The target was a TfoX/Sxy family protein from a Candidatus Dojkabacteria bacterium.

Target sequence: MAYNEDLVGRIRSVLSSRSGVEEKNLFGGLTFAINGNMCCSISDKTGLILRVGTEKYEEALAMPNMQPRMLGEKKMNGMVVAEPAAYASDEDLAKIVNMAADVAAALPPKEKK

Starting antibody Fv, numbered sequentially along each chain: VH: QVQLQESGPGLVAPSQSLSITCTVSGFSLTSSILNWVRQPPGKGLEWLGMILPSGIASYNSALKSRLSISKDNSKSQVFLKMNSLHTDDTARYYCARRLDFSLDYWGQGTTLTVSS VL: DIVLTQSPASLSASVGETVTITCRASGNASLRLAWYQQKQGKSPQLLVYYISALEDGVPSRFSGSGSGTQYSLKINSLQPDDFGSYYCQHSYGRALTFGGGTKLEIK

All structures, and every verdict on whether a substitution helped, hurt or made no difference, came from computation rather than experiment.

The first variant was VL S52K, at a CDR-L2 serine with no consistent contact to the target. Predicted affinity was lower, so the starting design remained the incumbent. The lysine only grazed target E73, and such a loose approach may not have repaid the cost of bringing a long, charged side chain to the interface.

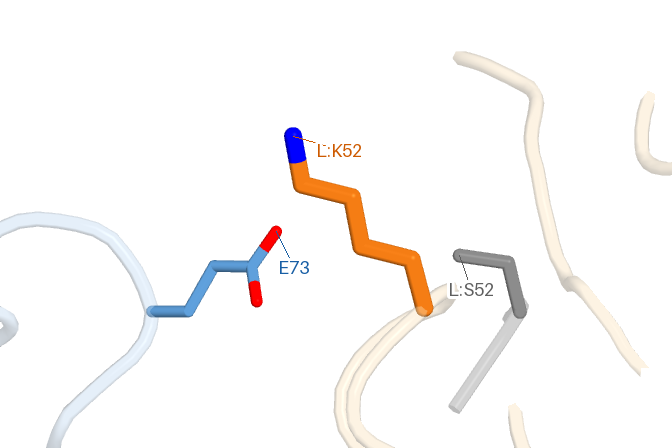
VL S52K near target E73, with the old side chain in gray, the new one in orange and the target in blue. Here and below, any dashes link polar atoms that lie close in one sampled model; a bond that most other predictions lack is treated as absent in the text.

VL R32M replaced a CDR-L1 arginine that hydrogen-bonded to the backbone of target M66 and formed a salt bridge with target E83. Computed binding went down sharply, and the complex could not be placed reliably. Methionine has much of arginine's length but neither its charge nor its hydrogen-bond donors, which probably accounted for the loss.

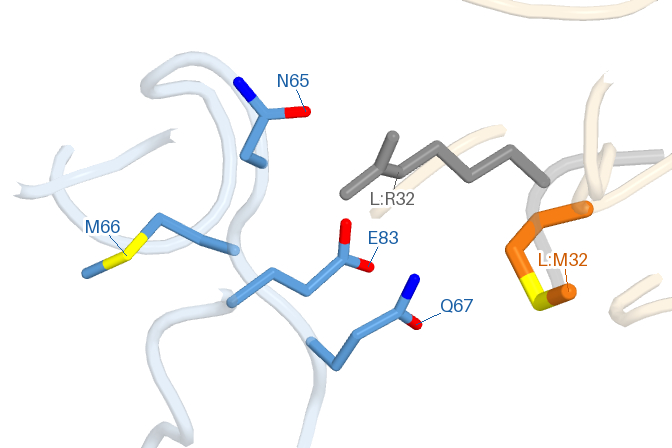
VL R32M laid onto the incumbent's pose, beside target N65, M66, Q67 and E83.

Next door, VL L31I changed a leucine that just brushed target Q67 and P68. Predicted affinity was higher, and this variant became the incumbent. The isoleucine settled against Q67, while VL Y92 in CDR-L3 picked up a contact with target P64. Moving the side chain's branch closer to the backbone may have improved the fit of both loops.

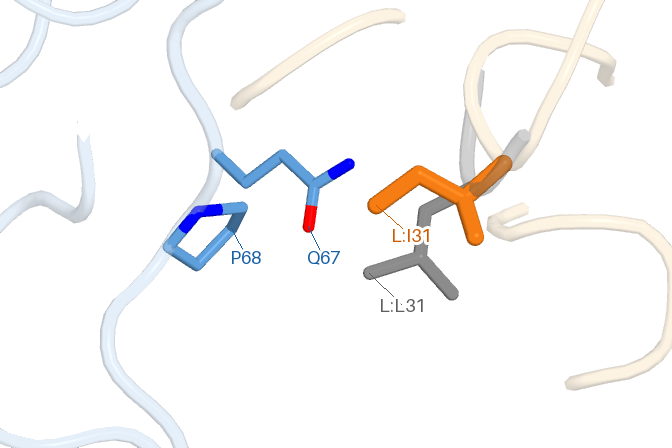
VL L31I with target Q67 and P68.

In CDR-H2, VL's partner chain received VH L52Y, at a leucine that rested against target E59. The variant had much lower predicted affinity and was dropped. With no dependable binding mode, there were no new contacts to inspect, though the aromatic ring may have been too bulky for the space the leucine filled.

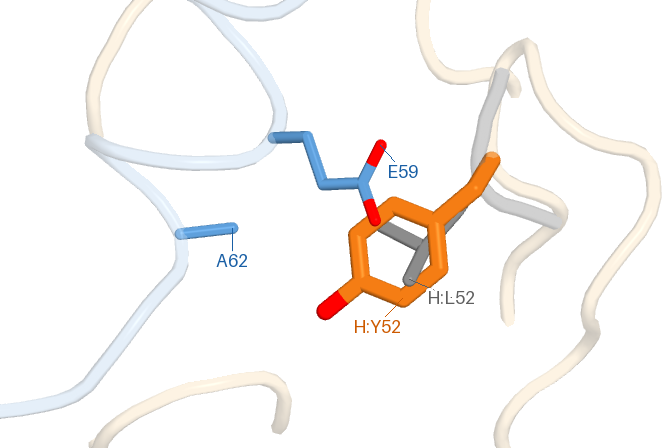
VH L52Y with target E59 and A62.

VH S31R altered a CDR-H1 serine lying against target E55. Computed binding was essentially unchanged, and the serine stayed. The arginine kept the contact and added a salt bridge to E55. Exposed ion pairs often gain little over the same charges in water, which could be why this one brought no benefit.

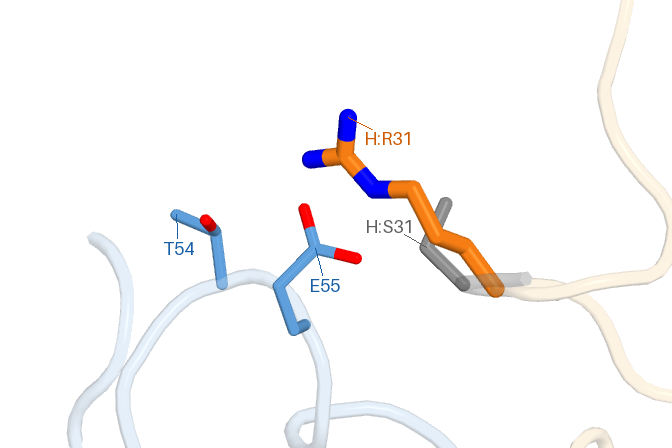
VH S31R beside target T54 and E55.

VL R32N put a small polar residue in place of the arginine that linked the target's M66 backbone and E83. Predicted affinity was far lower than the incumbent's, and no trustworthy pose emerged. Asparagine can donate hydrogen bonds, so polarity alone was apparently insufficient without arginine's reach or charge.

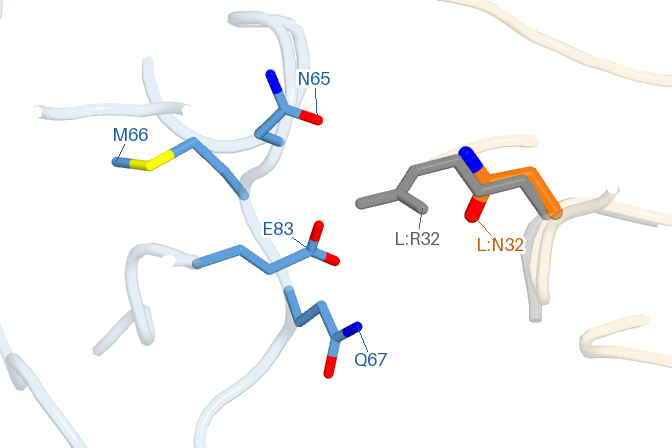
VL R32N superimposed on the incumbent's pose, with target N65, M66, Q67 and E83.

VL S30G removed a CDR-L1 side chain that, in the incumbent, only skimmed target Q67. Computed binding went down. The glycine made no lasting contact, and nearby VL R32 lost its hydrogen bond to the backbone of target M66. Glycine's flexibility may have loosened the loop, suggesting that a residue with little direct contact can still matter by positioning a neighbor.

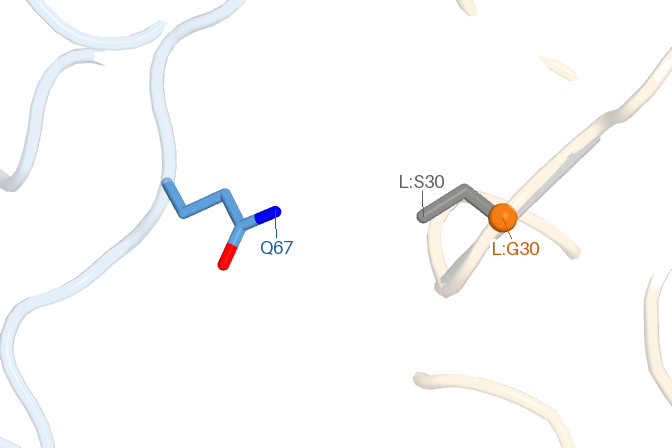
VL S30G next to target Q67.

VH D100E lengthened a CDR-H3 acid by one methylene. The aspartate hydrogen-bonded to target Y57, touched L61 and formed a salt bridge with K75. It also had a backbone hydrogen bond with target E58, whose negative charge sat close to its own.

Computed binding went up, and the substitution joined VL L31I in the incumbent. The glutamate preserved the favorable interactions, added packing against target Y57 and K75, and no longer crowded the charge of E58. VH R98 also came into contact with target A62. The extra length probably let the carboxylate ease the repulsion while still reaching its partners.

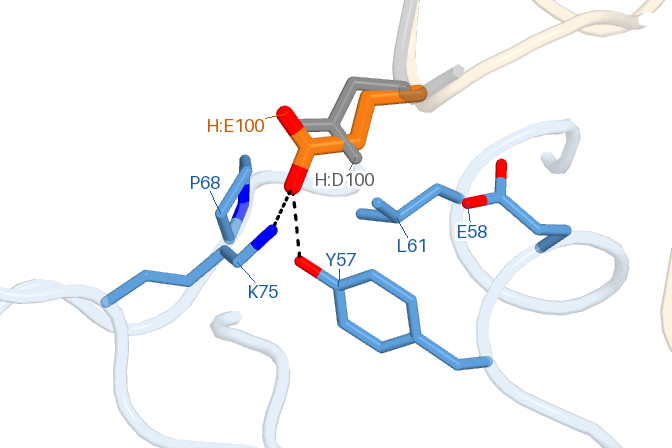
VH D100E among target Y57, E58, L61, P68 and K75.

At the adjacent position, VH F101Q exchanged a phenylalanine that lay against target P68 for an amide. Predicted affinity held about level, so the incumbent kept its phenylalanine. The glutamine hydrogen-bonded to the backbones of target L61 and M66 and leaned on L61.

Elsewhere, VH L99 met target E58 and VL S30 gained a hydrogen bond to target E83, but VH E100 was again close to the charge of E58. VH S31 lost contact with target E55, VH R98 with target A62, and VH S54 gave up its backbone hydrogen bond to target E59. Gains and losses seemingly cancelled.

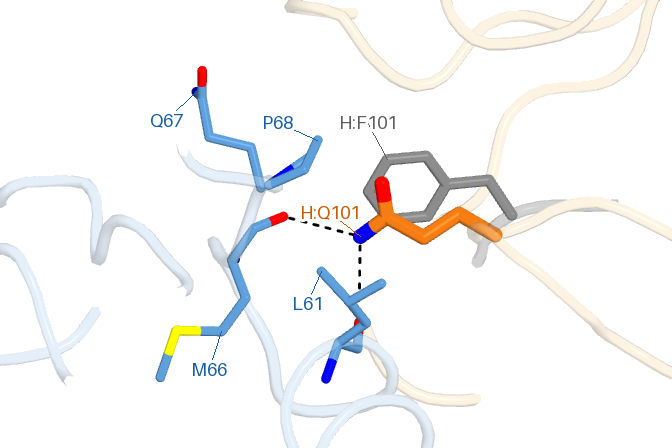
VH F101Q with target L61, M66, Q67 and P68.

VL R32I placed a branched hydrocarbon where arginine engaged the backbone of target M66 and the carboxylate of E83. Computed binding went down steeply, leaving the docking uncertain. Isoleucine could supply neither polar interaction, and like methionine and asparagine it lacked the positive charge that this site appeared to need.

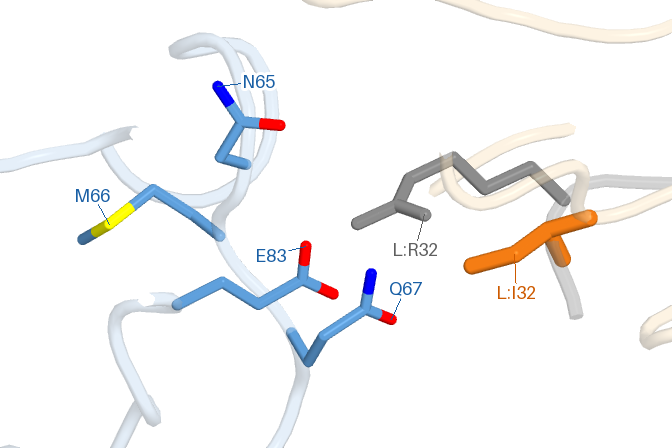
VL R32I facing target N65, M66, Q67 and E83.

VH S31Y/L52Y/S54G changed three residues along an acidic stretch of the target. VH S31 touched target E55, VH L52 rested on E59, and VH S54 held E59 through both backbone and side-chain hydrogen bonds. Predicted affinity was much lower, with no reliable complex to examine. VH L52Y had been very damaging alone and may have sufficed here, while the effects of the other two could not be separated.

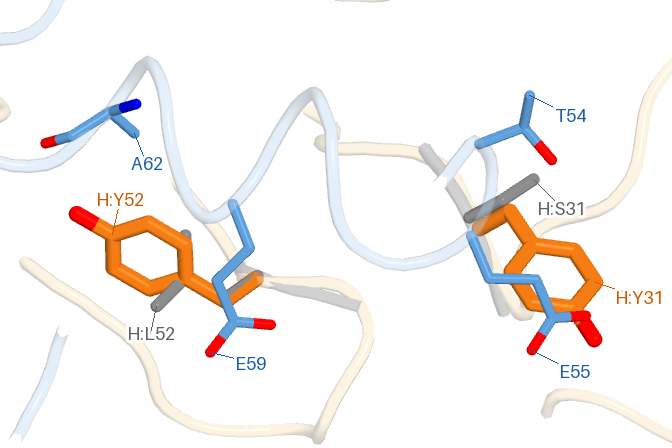
VH S31Y/L52Y laid onto the incumbent's pose, near target T54, E55, E59 and A62.

Another variant combined VH I33V/E100R with VL I31V. The VH isoleucine contacted target E58 and the VL isoleucine target Q67, while the glutamate engaged target Y57, E58, L61 and K75. Computed binding went down by a wide margin, and the binding mode was unresolved. The charge reversal was the likeliest cause, since it would set an arginine against target K75, but trimming either isoleucine could also have contributed.

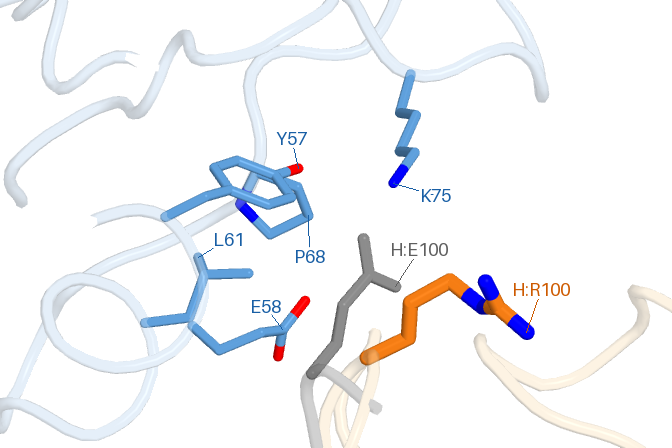
VH E100R with target Y57, E58, L61, P68 and K75.

VH L52N/R98V came together with VL R32Y. In the incumbent, VH L52 lay on target E59, VH R98 on target A62, and VL R32 bridged the target's M66 backbone and E83. This combination gave far lower predicted affinity and no credible pose. Losing VL R32 was a plausible explanation given the single substitutions there, although the VH changes were never tested alone.

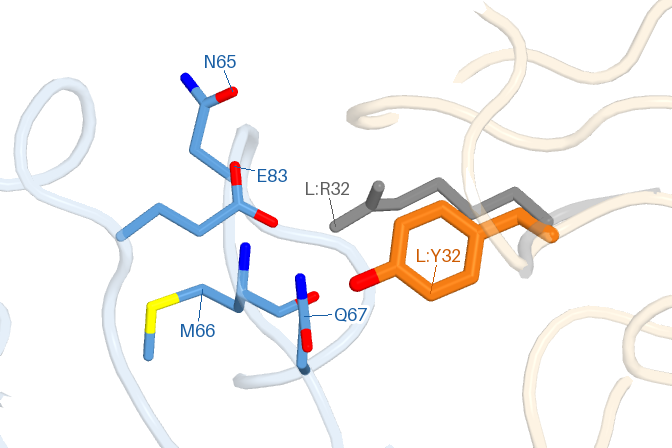
VL R32Y overlaid on the incumbent's pose, beside target N65, M66, Q67 and E83.

VH F101Q was then paired with VL S52K/A53L. The phenylalanine sat against target P68, and neither CDR-L2 residue made a persistent contact. Predicted affinity was higher, and all three substitutions passed into the incumbent.

The glutamine again touched target L61 and bonded to the backbones of L61 and M66, with the same surrounding gains and losses as when it stood alone. VL K52 and L53 both packed against target E73. Separately, VH F101Q had been neutral and VL S52K, on the starting design, unfavorable. The leucine may have helped seat CDR-L2 so that the lysine became useful, but no variant isolated VL A53L, so the credit belonged to the combination.

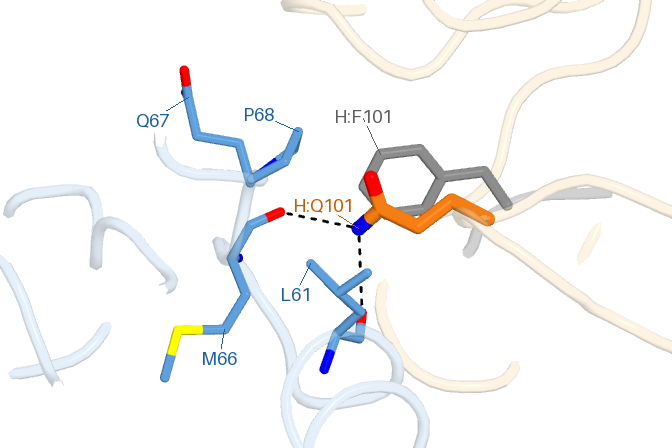
VH F101Q in the combined variant, with target L61, M66, Q67 and P68.

VH R98T was combined with VL L53T/Y92F. By then VH R98 only lightly touched target E58 and A62, VL L53 rested on target E73, and VL Y92 lay against target P64 and N65 while hydrogen-bonding to N65. Computed binding went down heavily, and the incumbent stood.

VH T98 just grazed E58, VL T53 no longer held E73, and VL F92 kept only its packing against N65. VH L99 lost contact with target E58, and the hydrogen bonds from VL S30 to target E83 and VL Y49 to target K75 disappeared. VH S31 regained target E55 and VH E100 its salt bridge with K75, evidently too little to compensate. The smaller side chains and missing tyrosine hydroxyl probably weakened several patches at once, with no single culprit identifiable.

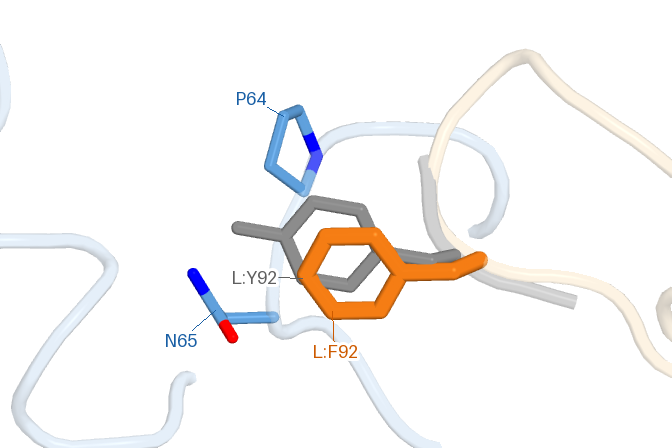
VL Y92F beside target P64 and N65.

The best design overall carried VH D100E/F101Q and VL L31I/S52K/A53L. Its predicted affinity was far higher than the starting design's, and its interface was modelled with confidence.

Final sequence: VH: QVQLQESGPGLVAPSQSLSITCTVSGFSLTSSILNWVRQPPGKGLEWLGMILPSGIASYNSALKSRLSISKDNSKSQVFLKMNSLHTDDTARYYCARRLEQSLDYWGQGTTLTVSS VL: DIVLTQSPASLSASVGETVTITCRASGNASIRLAWYQQKQGKSPQLLVYYIKLLEDGVPSRFSGSGSGTQYSLKINSLQPDDFGSYYCQHSYGRALTFGGGTKLEIK

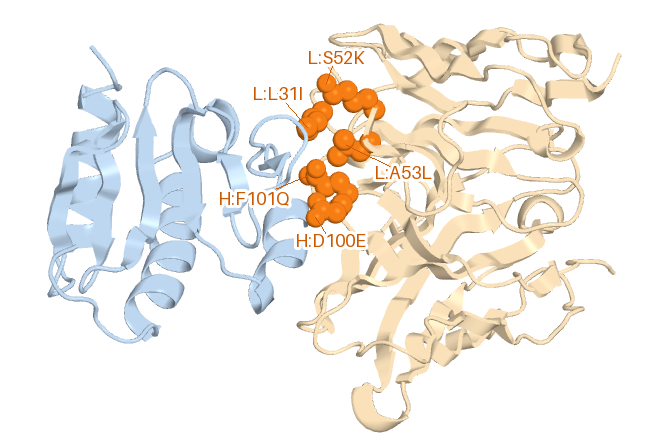
The final complex, with the target in pale blue, the binder in pale orange and the side chains that differ from the start as orange spheres.

Taken together, the predictions most clearly favored arginine at VL 32, reaching both the M66 backbone and E83 of the target, with serine at VL 30 and isoleucine at VL 31 alongside. In CDR-H3 they preferred glutamate at VH 100, against target Y57 and K75. VH 101 accepted either phenylalanine packing or glutamine hydrogen bonds, the latter doing best with VL K52 and L53 against target E73. Leucine at VH 52 suited target E59, and tyrosine at VL 92 appeared to suit target P64 and N65, though that evidence came from a combined variant.

The predictions argued against neutral replacements for VL R32, tyrosine at VH 52, glycine at VL 30 and, less directly, a positive charge at VH 100. Simply adding a basic residue near a target glutamate did not raise computed binding at either VH 31 or VL 52.